# Nanobody mutations on an acylphosphatase surface, round by round

The target is an acylphosphatase from the PVC group of bacteria, and the binder is a nanobody.

Target sequence: MPLVRRRYFFSGHVQGVGFRATCRHLAGGYQVLGHVRNLSDGRVELLAEGSSAEIDRLIEAIKSEMGHYIRETTVHDEPCGEPALTSFAIRL

Starting nanobody, the first parent sequence: QVQLQESGGGLVQAGGSLRLSCAASGRTISEFIMGWYRQAPGKERELVATILRSGSTNYADSVRGRFTIARDNAKNTVYLQMNSLNPEDTAVYYCNAFKFDFSSGRDYDYWGQGTQVTVSS

Here is the predicted structure of the unmutated complex.
Amino acid sequence: MPLVRRRYFFSGHVQGVGFRATCRHLAGGYQVLGHVRNLSDGRVELLAEGSSAEIDRLIEAIKSEMGHYIRETTVHDEPCGEPALTSFAIRL
Amino acid sequence: QVQLQESGGGLVQAGGSLRLSCAASGRTISEFIMGWYRQAPGKERELVATILRSGSTNYADSVRGRFTIARDNAKNTVYLQMNSLNPEDTAVYYCNAFKFDFSSGRDYDYWGQGTQVTVSS
């Protein structure tokens, strides 16, 4: 399965509600590498690299668990592999 | 503190069925994201199924359509119904409970000790 890299931005009441911890927990159940971090503008950034199916399942799980906090989601495709990813982690 | 105890594992012929149970004590399971994971010899632990606090479920591709996760809040128990078992399902199956606690700012991640499932051909 080809790898893709996607960058998600979540807006809404997404900081201070356990959003990052929940994303990291859920990501451990999928074949996805990347990170999740709070942005200074109040959004949460999630970078995901994996098959499109695995990324979609992770995002669906996040929205099912935390969707009432999310007002808007945007997504951008990026080239894979730069920088290389080795885990899924919370970043500062 | 949450204690998780799995049961229902055993030896079964290919094509058969088993139902695993995960009984929780200490806290109600409705507070947690609940999951089943498995670990075969020489492999890393992998997700089998999750059930979110909303009731939404997710399954590994290898088990989708054959396994069903369910939650019984009255019995404080999570189940994994496993149908159409094949030898590749042989593993130790673990129950997991995850919660982020806003009042303490901590996440809680509890695991049972596991139950063996062996599928013979």

Every structure and every binding outcome below comes from a structure prediction model; no assay has measured any of it. Residues are numbered sequentially along each chain.

## R53L/D109K

What happens if R53 in CDR2 becomes leucine while D109 in CDR3 becomes lysine? The pair is predicted to weaken binding greatly, and the parent sequence stays as it was. In the parent, the binder's R53 forms a salt bridge with the target's E65, while D109 sits at the rim, only grazing the target's H25. With both mutations, the model no longer settles on a pose it trusts, so there are no new contacts to read. Leucine has no charge to offer E65, which probably contributes, but D109K changes a charge too and the round cannot separate them.

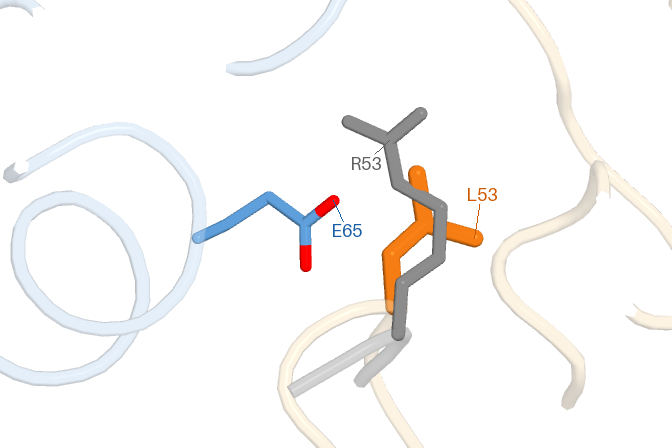
Close-up of R53L near the target's E65, with the old side chain in gray, the new one in orange and the target's residue in blue. These views use one predicted model apiece and draw its polar contacts as dashes; only those that persist from model to model count as bonds in the text.

## F98I/D109A

F98 lies in CDR3. Can isoleucine replace it, with alanine replacing D109 in the same round? Predicted binding is far weaker, and the parent sequence is kept. F98 rests against the target's A21, T22 and H25, a patch along one helix, and D109 again has only marginal contact with H25. The double mutant gives no reliable pose. Isoleucine is nonpolar but lacks an aromatic ring, so a likely reading is that this patch needs the flat ring of phenylalanine. The loss of D109's charge remains a possible contributor.

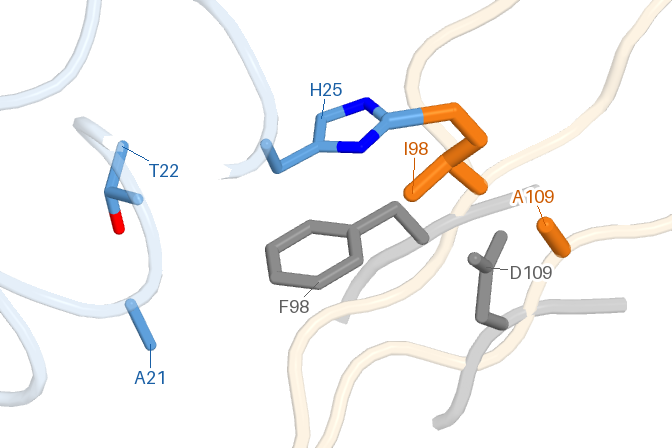
Close-up of F98I/D109A, with the target's A21, T22 and H25 drawn.

## F102V

At the far end of the CDR3 contacts is F102. What does the smaller, aliphatic valine do there? The mutation is computed to be favorable by a plain margin, and V102 enters the parent sequence. Before and after, residue 102 sits against the target's V17, so the list of contacts does not explain the gain. One inference is that a compact aliphatic side chain suits V17 better than a bulky ring does.

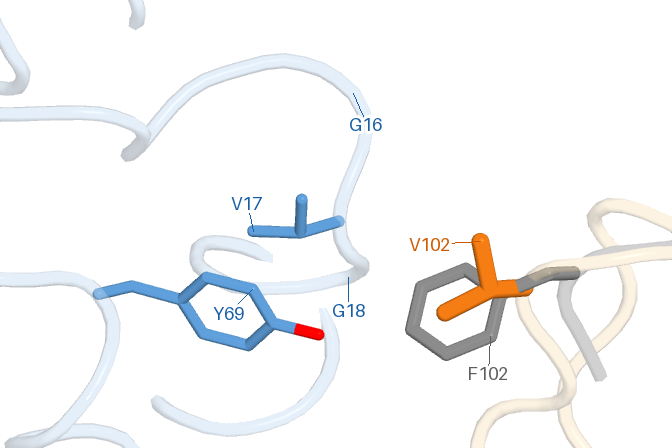
Close-up of F102V, with the target's G16, V17, G18 and Y69 drawn.

## F98Y

Tyrosine is phenylalanine with a hydroxyl group added. Does position 98 accept it? Predicted affinity falls by a large amount, and the parent sequence keeps F98. The phenylalanine's contacts with the target's A21, T22 and H25 cannot be compared with new ones, because the variant yields no dependable pose. Since the ring is retained and only the hydroxyl is new, the added polar group is the probable problem in a contact that phenylalanine makes through nonpolar surface.

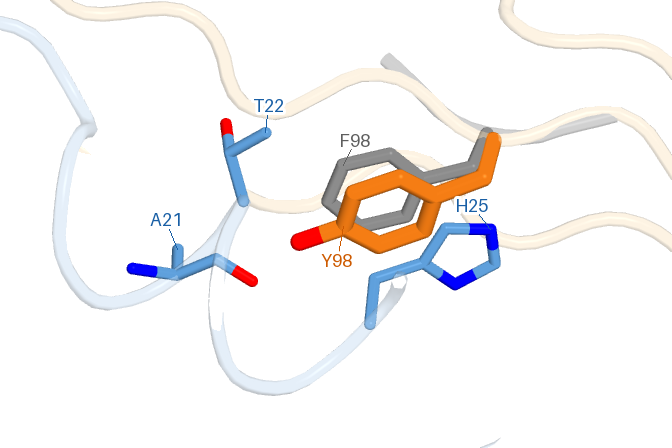
Close-up of F98Y laid onto the parent's pose, with the target's A21, T22 and H25 drawn.

## S54H/F98W

Now two loops change together: S54 in CDR2 becomes histidine, and F98 in CDR3 becomes tryptophan. How does the pair fare? It brings a plain predicted gain, and both mutations join the parent sequence. S54 has a hydrogen bond to the target's S64; H54 has one from its side chain to the backbone of S64. W98 covers the same A21, T22 and H25 as F98 did. Elsewhere, the side chain of the binder's N58 gains a hydrogen bond to the backbone of the target's G29. Tryptophan offers a larger aromatic surface, which may help, but the round does not show which mutation earns the gain.

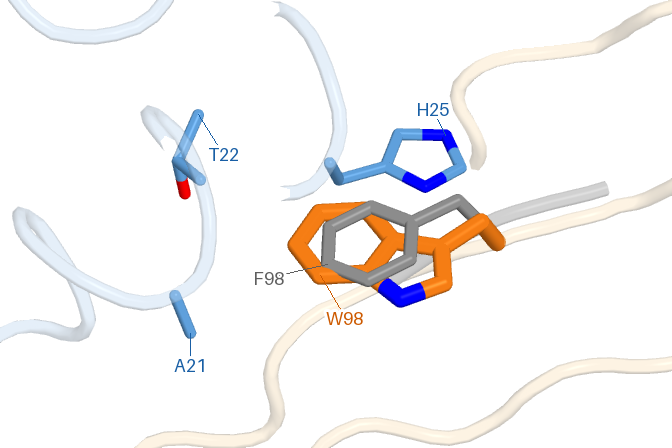
Close-up of F98W, with the target's A21, T22 and H25 drawn.

## K99I/V102L

Two CDR3 residues change here: K99, which has no steady contact with the target, becomes isoleucine, and V102 becomes leucine. Is the combination helpful? It is predicted to strengthen binding, again plainly, and the parent sequence takes on both I99 and L102. Residue 99 still has no steady partner on the target, and L102 stays against V17 as valine did. The binder's D107 now meets the target's A21, while the framework residue L47 loses its contact with G29. Leucine can offer V17 a little more nonpolar surface, a possible reason, though K99I also removes a positive charge and the two effects are not separated.

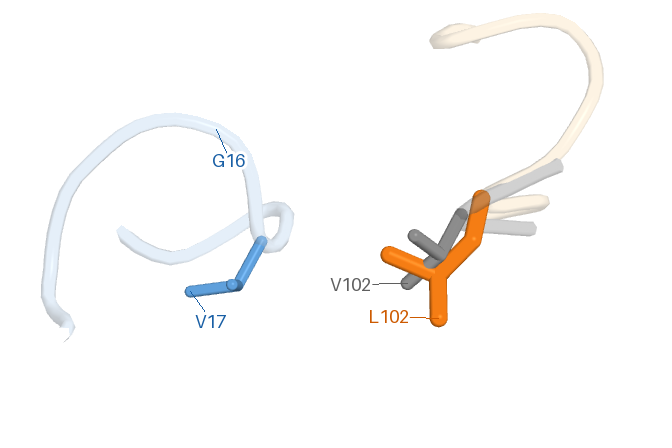
Close-up of V102L, with the target's G16 and V17 drawn.

## F100W

F100 sits in the middle of the CDR3 contacts, against the target's V17, G18 and A21. Would a larger aromatic, tryptophan, do better? Predicted binding is essentially unchanged, so the parent sequence keeps F100. W100 holds all three of the phenylalanine's contacts, although D107 gives up its contact with A21. The likely inference is that either aromatic side chain can cover this patch, with the extra size bringing no visible benefit.

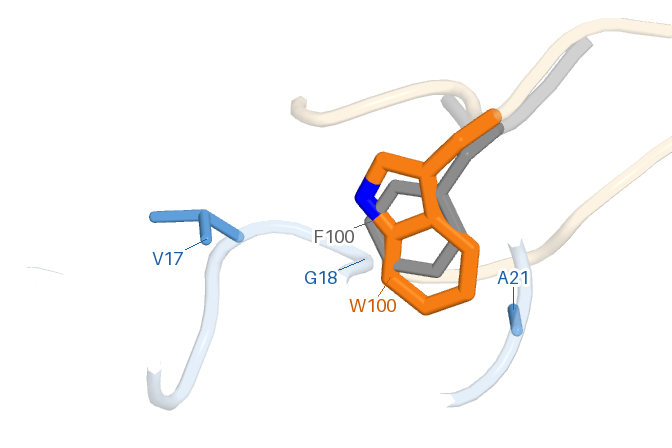
Close-up of F100W, with the target's V17, G18 and A21 drawn.

## L52K/W98G

What if L52 in CDR2 becomes lysine and W98 in CDR3 becomes glycine? The pair is computed to be strongly unfavorable, and neither mutation is carried forward. In the parent, L52 lies against the target's A61 and E65, and W98 covers A21, T22 and H25. The model finds no pose for the double mutant that it can stand behind. Glycine has no side chain with which to replace the tryptophan's broad contact, a probable part of the loss. The share due to the charged lysine is unknown.

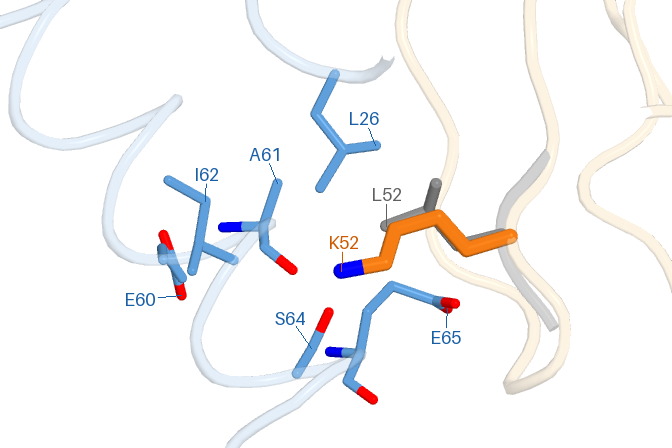
Close-up of L52K laid onto the parent's pose, with the target's L26, E60, A61, I62, S64 and E65 drawn.

## R53K/F100L

Lysine keeps the positive charge of R53, and leucine keeps the nonpolar character of F100. Are these milder replacements tolerated together? The result is a large predicted loss, and the parent sequence is unchanged. R53 reaches the target's E65 in three ways: a hydrogen bond from its own backbone, side-chain packing and a salt bridge. K53 keeps only the backbone hydrogen bond. L100 touches G18 but no longer V17 or A21. I33 also loses H25, and D107 loses A21. Thinner contact at both mutated positions plausibly explains the fall, without showing which matters more.

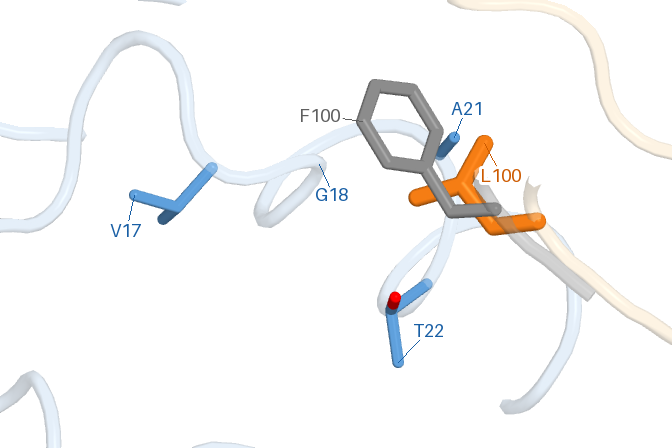
Close-up of F100L, with the target's V17, G18, A21 and T22 drawn.

## F100V

How much of the ring at position 100 can be trimmed if valine is the only change? Predicted binding is weaker, by a plain rather than a large margin, and F100 stays in the parent sequence. Phenylalanine spans the target's V17, G18 and A21; valine reaches only G18. Both are nonpolar, so the smaller size of valine is the likely reason for the lost coverage.

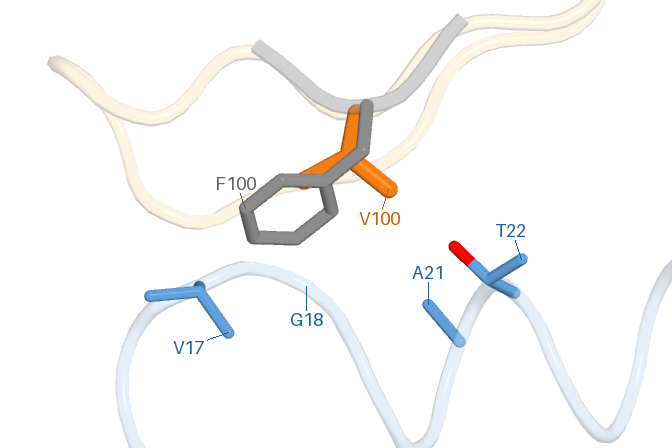
Close-up of F100V, with the target's V17, G18, A21 and T22 drawn.

## N58H

N58, in CDR2, uses its side chain for a hydrogen bond to the backbone of the target's G29 and also rests against Y30. Can histidine do the same work? Predicted affinity falls sharply, and the parent sequence retains N58. Yet H58 keeps the hydrogen bond to the G29 backbone, keeps Y30 and even adds packing against G29. The contacts therefore do not explain the result. Histidine is bulkier than asparagine, so a cost of fitting it in is possible, but nothing listed confirms it.

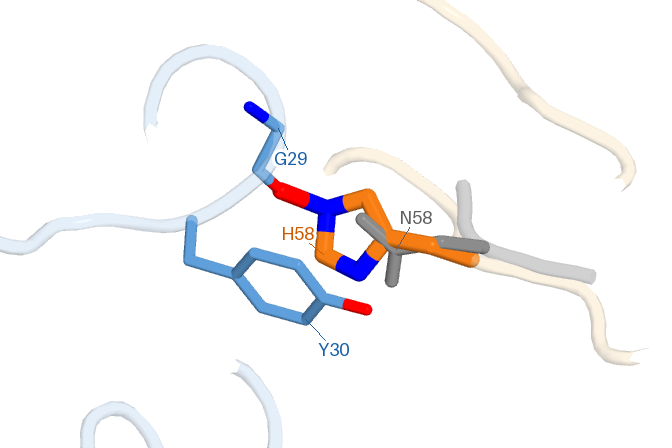
Close-up of N58H, with the target's G29 and Y30 drawn.

## N96Q/F100N

In this CDR3 pair, N96 becomes glutamine, one carbon longer, and F100 becomes asparagine, small and polar. What is the combined effect? It is predicted to weaken binding greatly, so the parent sequence remains in place. Residue 96 has only a marginal touch on the target's H25 in both versions. At position 100, the contacts with V17 and G18 disappear and only A21 remains. L47 gains G29 and S56 gains a hydrogen bond to S64, but the prediction is still much poorer. A polar side chain in place of a nonpolar ring is the likelier cause, though N96Q is not cleared.

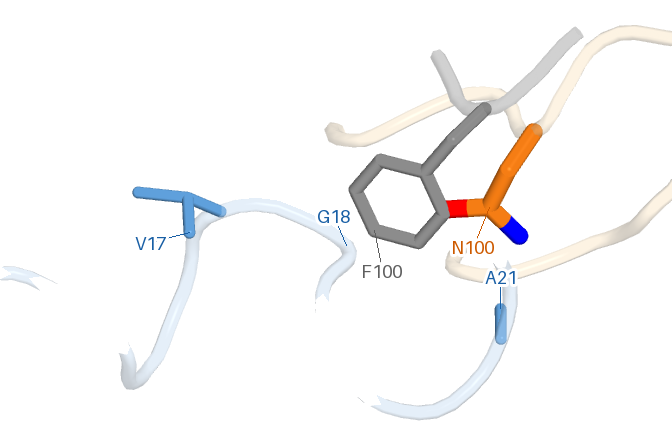
Close-up of F100N, with the target's V17, G18 and A21 drawn.

## W98Y

Tyrosine returns to position 98, this time replacing tryptophan. Does it fare well in the present parent sequence? The mutation is computed to be unfavorable, by a plain margin, and W98 is retained. The side chain of Y98 forms a hydrogen bond to the backbone of the target's A21, but its packing shrinks from A21, T22 and H25 to H25 alone. Meanwhile N58 trades its hydrogen bond to the G29 backbone for one to Y30. The smaller, more polar ring seems to give up more nonpolar contact than its new hydrogen bond repays.

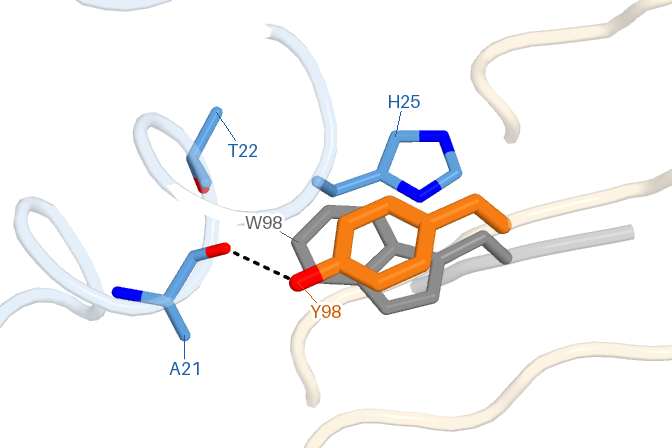
Close-up of W98Y, with the target's A21, T22 and H25 drawn.

## R53S

Serine is short and uncharged, but it can still form hydrogen bonds. Is that enough at position 53? Predicted binding is plainly weaker, and the parent sequence keeps its arginine. S53 preserves the backbone hydrogen bond to the target's E65 and adds another hydrogen bond to that residue, but the salt bridge and the packing are gone. I33 gains L26 and L47 gains G29, while D107 loses A21. With no other mutation present, the missing positive charge opposite E65 is a reasonable explanation.

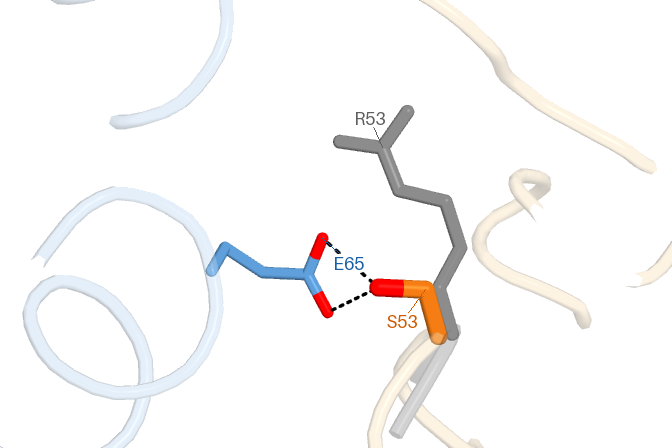
Close-up of R53S, with the target's E65 drawn.

## W98F/D107V

Suppose W98 goes back to phenylalanine and, along with it, D107 becomes valine. Where does that leave the design? There is a plain predicted loss, and the parent sequence holds on to both W98 and D107. F98 still covers the target's A21, T22 and H25. V107 has only a slight touch on A21, where D107 had a firmer contact, and F100 loses A21 as well. I33 gains L26 and L47 gains G29. Less aromatic surface at position 98 could contribute, but the altered contacts around A21 leave the cause shared between the two mutations.

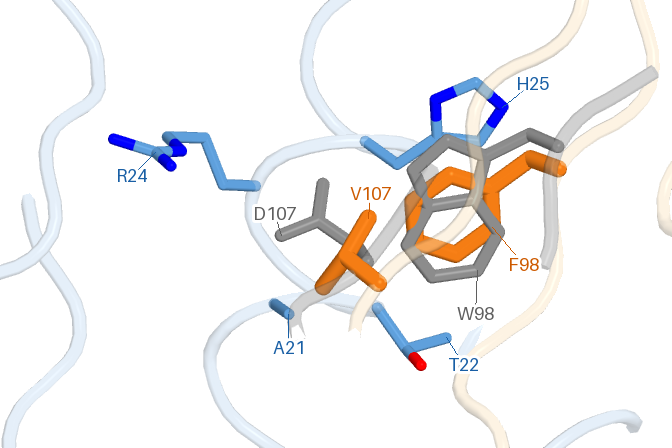
Close-up of W98F/D107V, with the target's A21, T22, R24 and H25 drawn.

## I33K/L102Q

Two nonpolar residues turn polar here: I33 in CDR1 becomes lysine, and L102 in CDR3 becomes glutamine. Can new hydrogen bonds make up for the change? Predicted binding is far weaker, and the parent sequence does not change. I33 lies against the target's H25 and E65; K33 hydrogen-bonds to H25 and packs against H25 and L26, but loses E65. The side chain of Q102 forms a hydrogen bond to the V17 backbone in place of leucine's packing. R53 also loses its packing and backbone hydrogen bond to E65. The new polar bonds probably do not repay the lost nonpolar contact, though the blame cannot be divided.

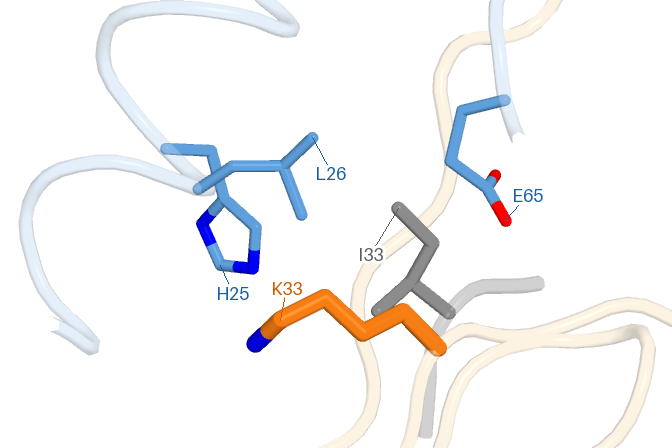
Close-up of I33K, with the target's H25, L26 and E65 drawn.

## L52P

Proline is nonpolar like leucine, but compact and rigid. What does it do at position 52 on its own? Predicted affinity falls by a large amount, and L52 stays in the parent sequence. Proline still lies against the target's E65 but loses A61, and D107 loses A21 at the same time. L47 gains G29 without rescuing the prediction. The shorter reach of proline's side chain is a plausible reason for the loss at A61.

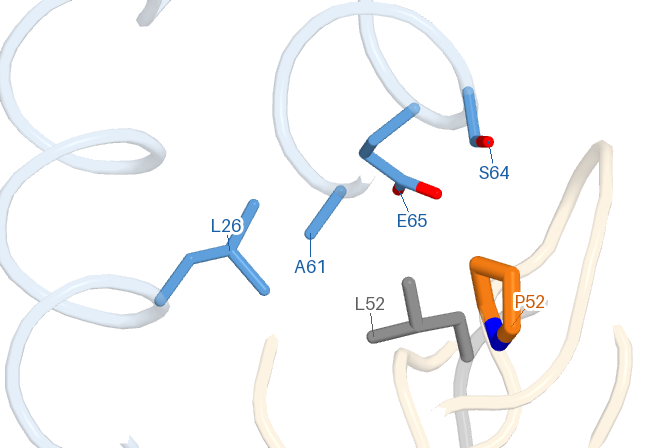
Close-up of L52P, with the target's L26, A61, S64 and E65 drawn.

## L52T/N58F

Within CDR2, L52 becomes threonine and N58 becomes phenylalanine. Can a large ring at position 58 offset a smaller residue at position 52? The pair is predicted to weaken binding greatly, and the parent sequence stands. T52 keeps E65 but loses A61. F58 takes up A61 itself and stays against Y30, yet it cannot form the asparagine's side-chain hydrogen bond to the G29 backbone. S56 gains a hydrogen bond to S64, and D107 loses A21. The lost hydrogen bond and the weaker contact from position 52 may both count; the round does not isolate either.

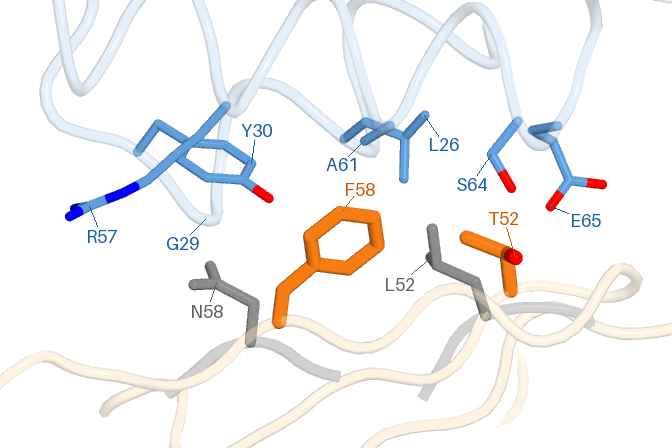
Close-up of L52T/N58F, with the target's L26, G29, Y30, R57, A61, S64 and E65 drawn.

## The best design overall

The best design is the parent sequence that emerged from K99I/V102L. Compared with the starting nanobody, it carries S54H, F98W, K99I and F102L, and its predicted binding is far stronger.

Final sequence: QVQLQESGGGLVQAGGSLRLSCAASGRTISEFIMGWYRQAPGKERELVATILRHGSTNYADSVRGRFTIARDNAKNTVYLQMNSLNPEDTAVYYCNAWIFDLSSGRDYDYWGQGTQVTVSS

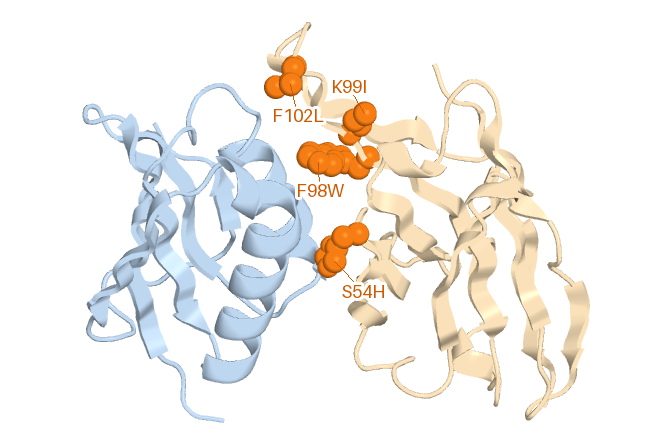
The whole final complex, with the target in pale blue, the binder in pale orange and the side chains that differ from the start as orange spheres.

## What this target wants from a binder

The predictions favor a CDR3 that lays nonpolar side chains along V17, G18, A21, T22 and H25. Position 98 wants a large aromatic: tryptophan is in the best design, phenylalanine also holds the patch, and tyrosine loses in both parents tested. Position 100 wants phenylalanine or tryptophan. Valine alone is worse there, and leucine and asparagine appear only in losing pairs. Position 102 wants an aliphatic side chain against V17: valine beats phenylalanine on its own, and leucine is in the best design, though it arrived with K99I.

From CDR2, the predictions favor arginine at position 53, facing the acidic E65. Serine alone is worse, and lysine, tested only beside F100L, does not keep the salt bridge. Position 52 wants leucine, which reaches both A61 and E65; proline alone is much worse. Position 58 wants asparagine, although the contacts do not reveal why histidine fails. Histidine at position 54 is compatible with the best design, but its own contribution is unproven.

In CDR1, I33 is best kept nonpolar, a tentative lesson because lysine was tried only together with L102Q. The roles of positions 96, 99, 107 and 109 remain open, since each changed only alongside another residue.

What to avoid is trading broad nonpolar contact for a single new hydrogen bond, trimming the aromatics at 98 and 100, or removing the positive charge opposite E65. A retained contact is no guarantee either: N58H keeps every listed contact of its parent at that position and is still predicted to bind far more weakly.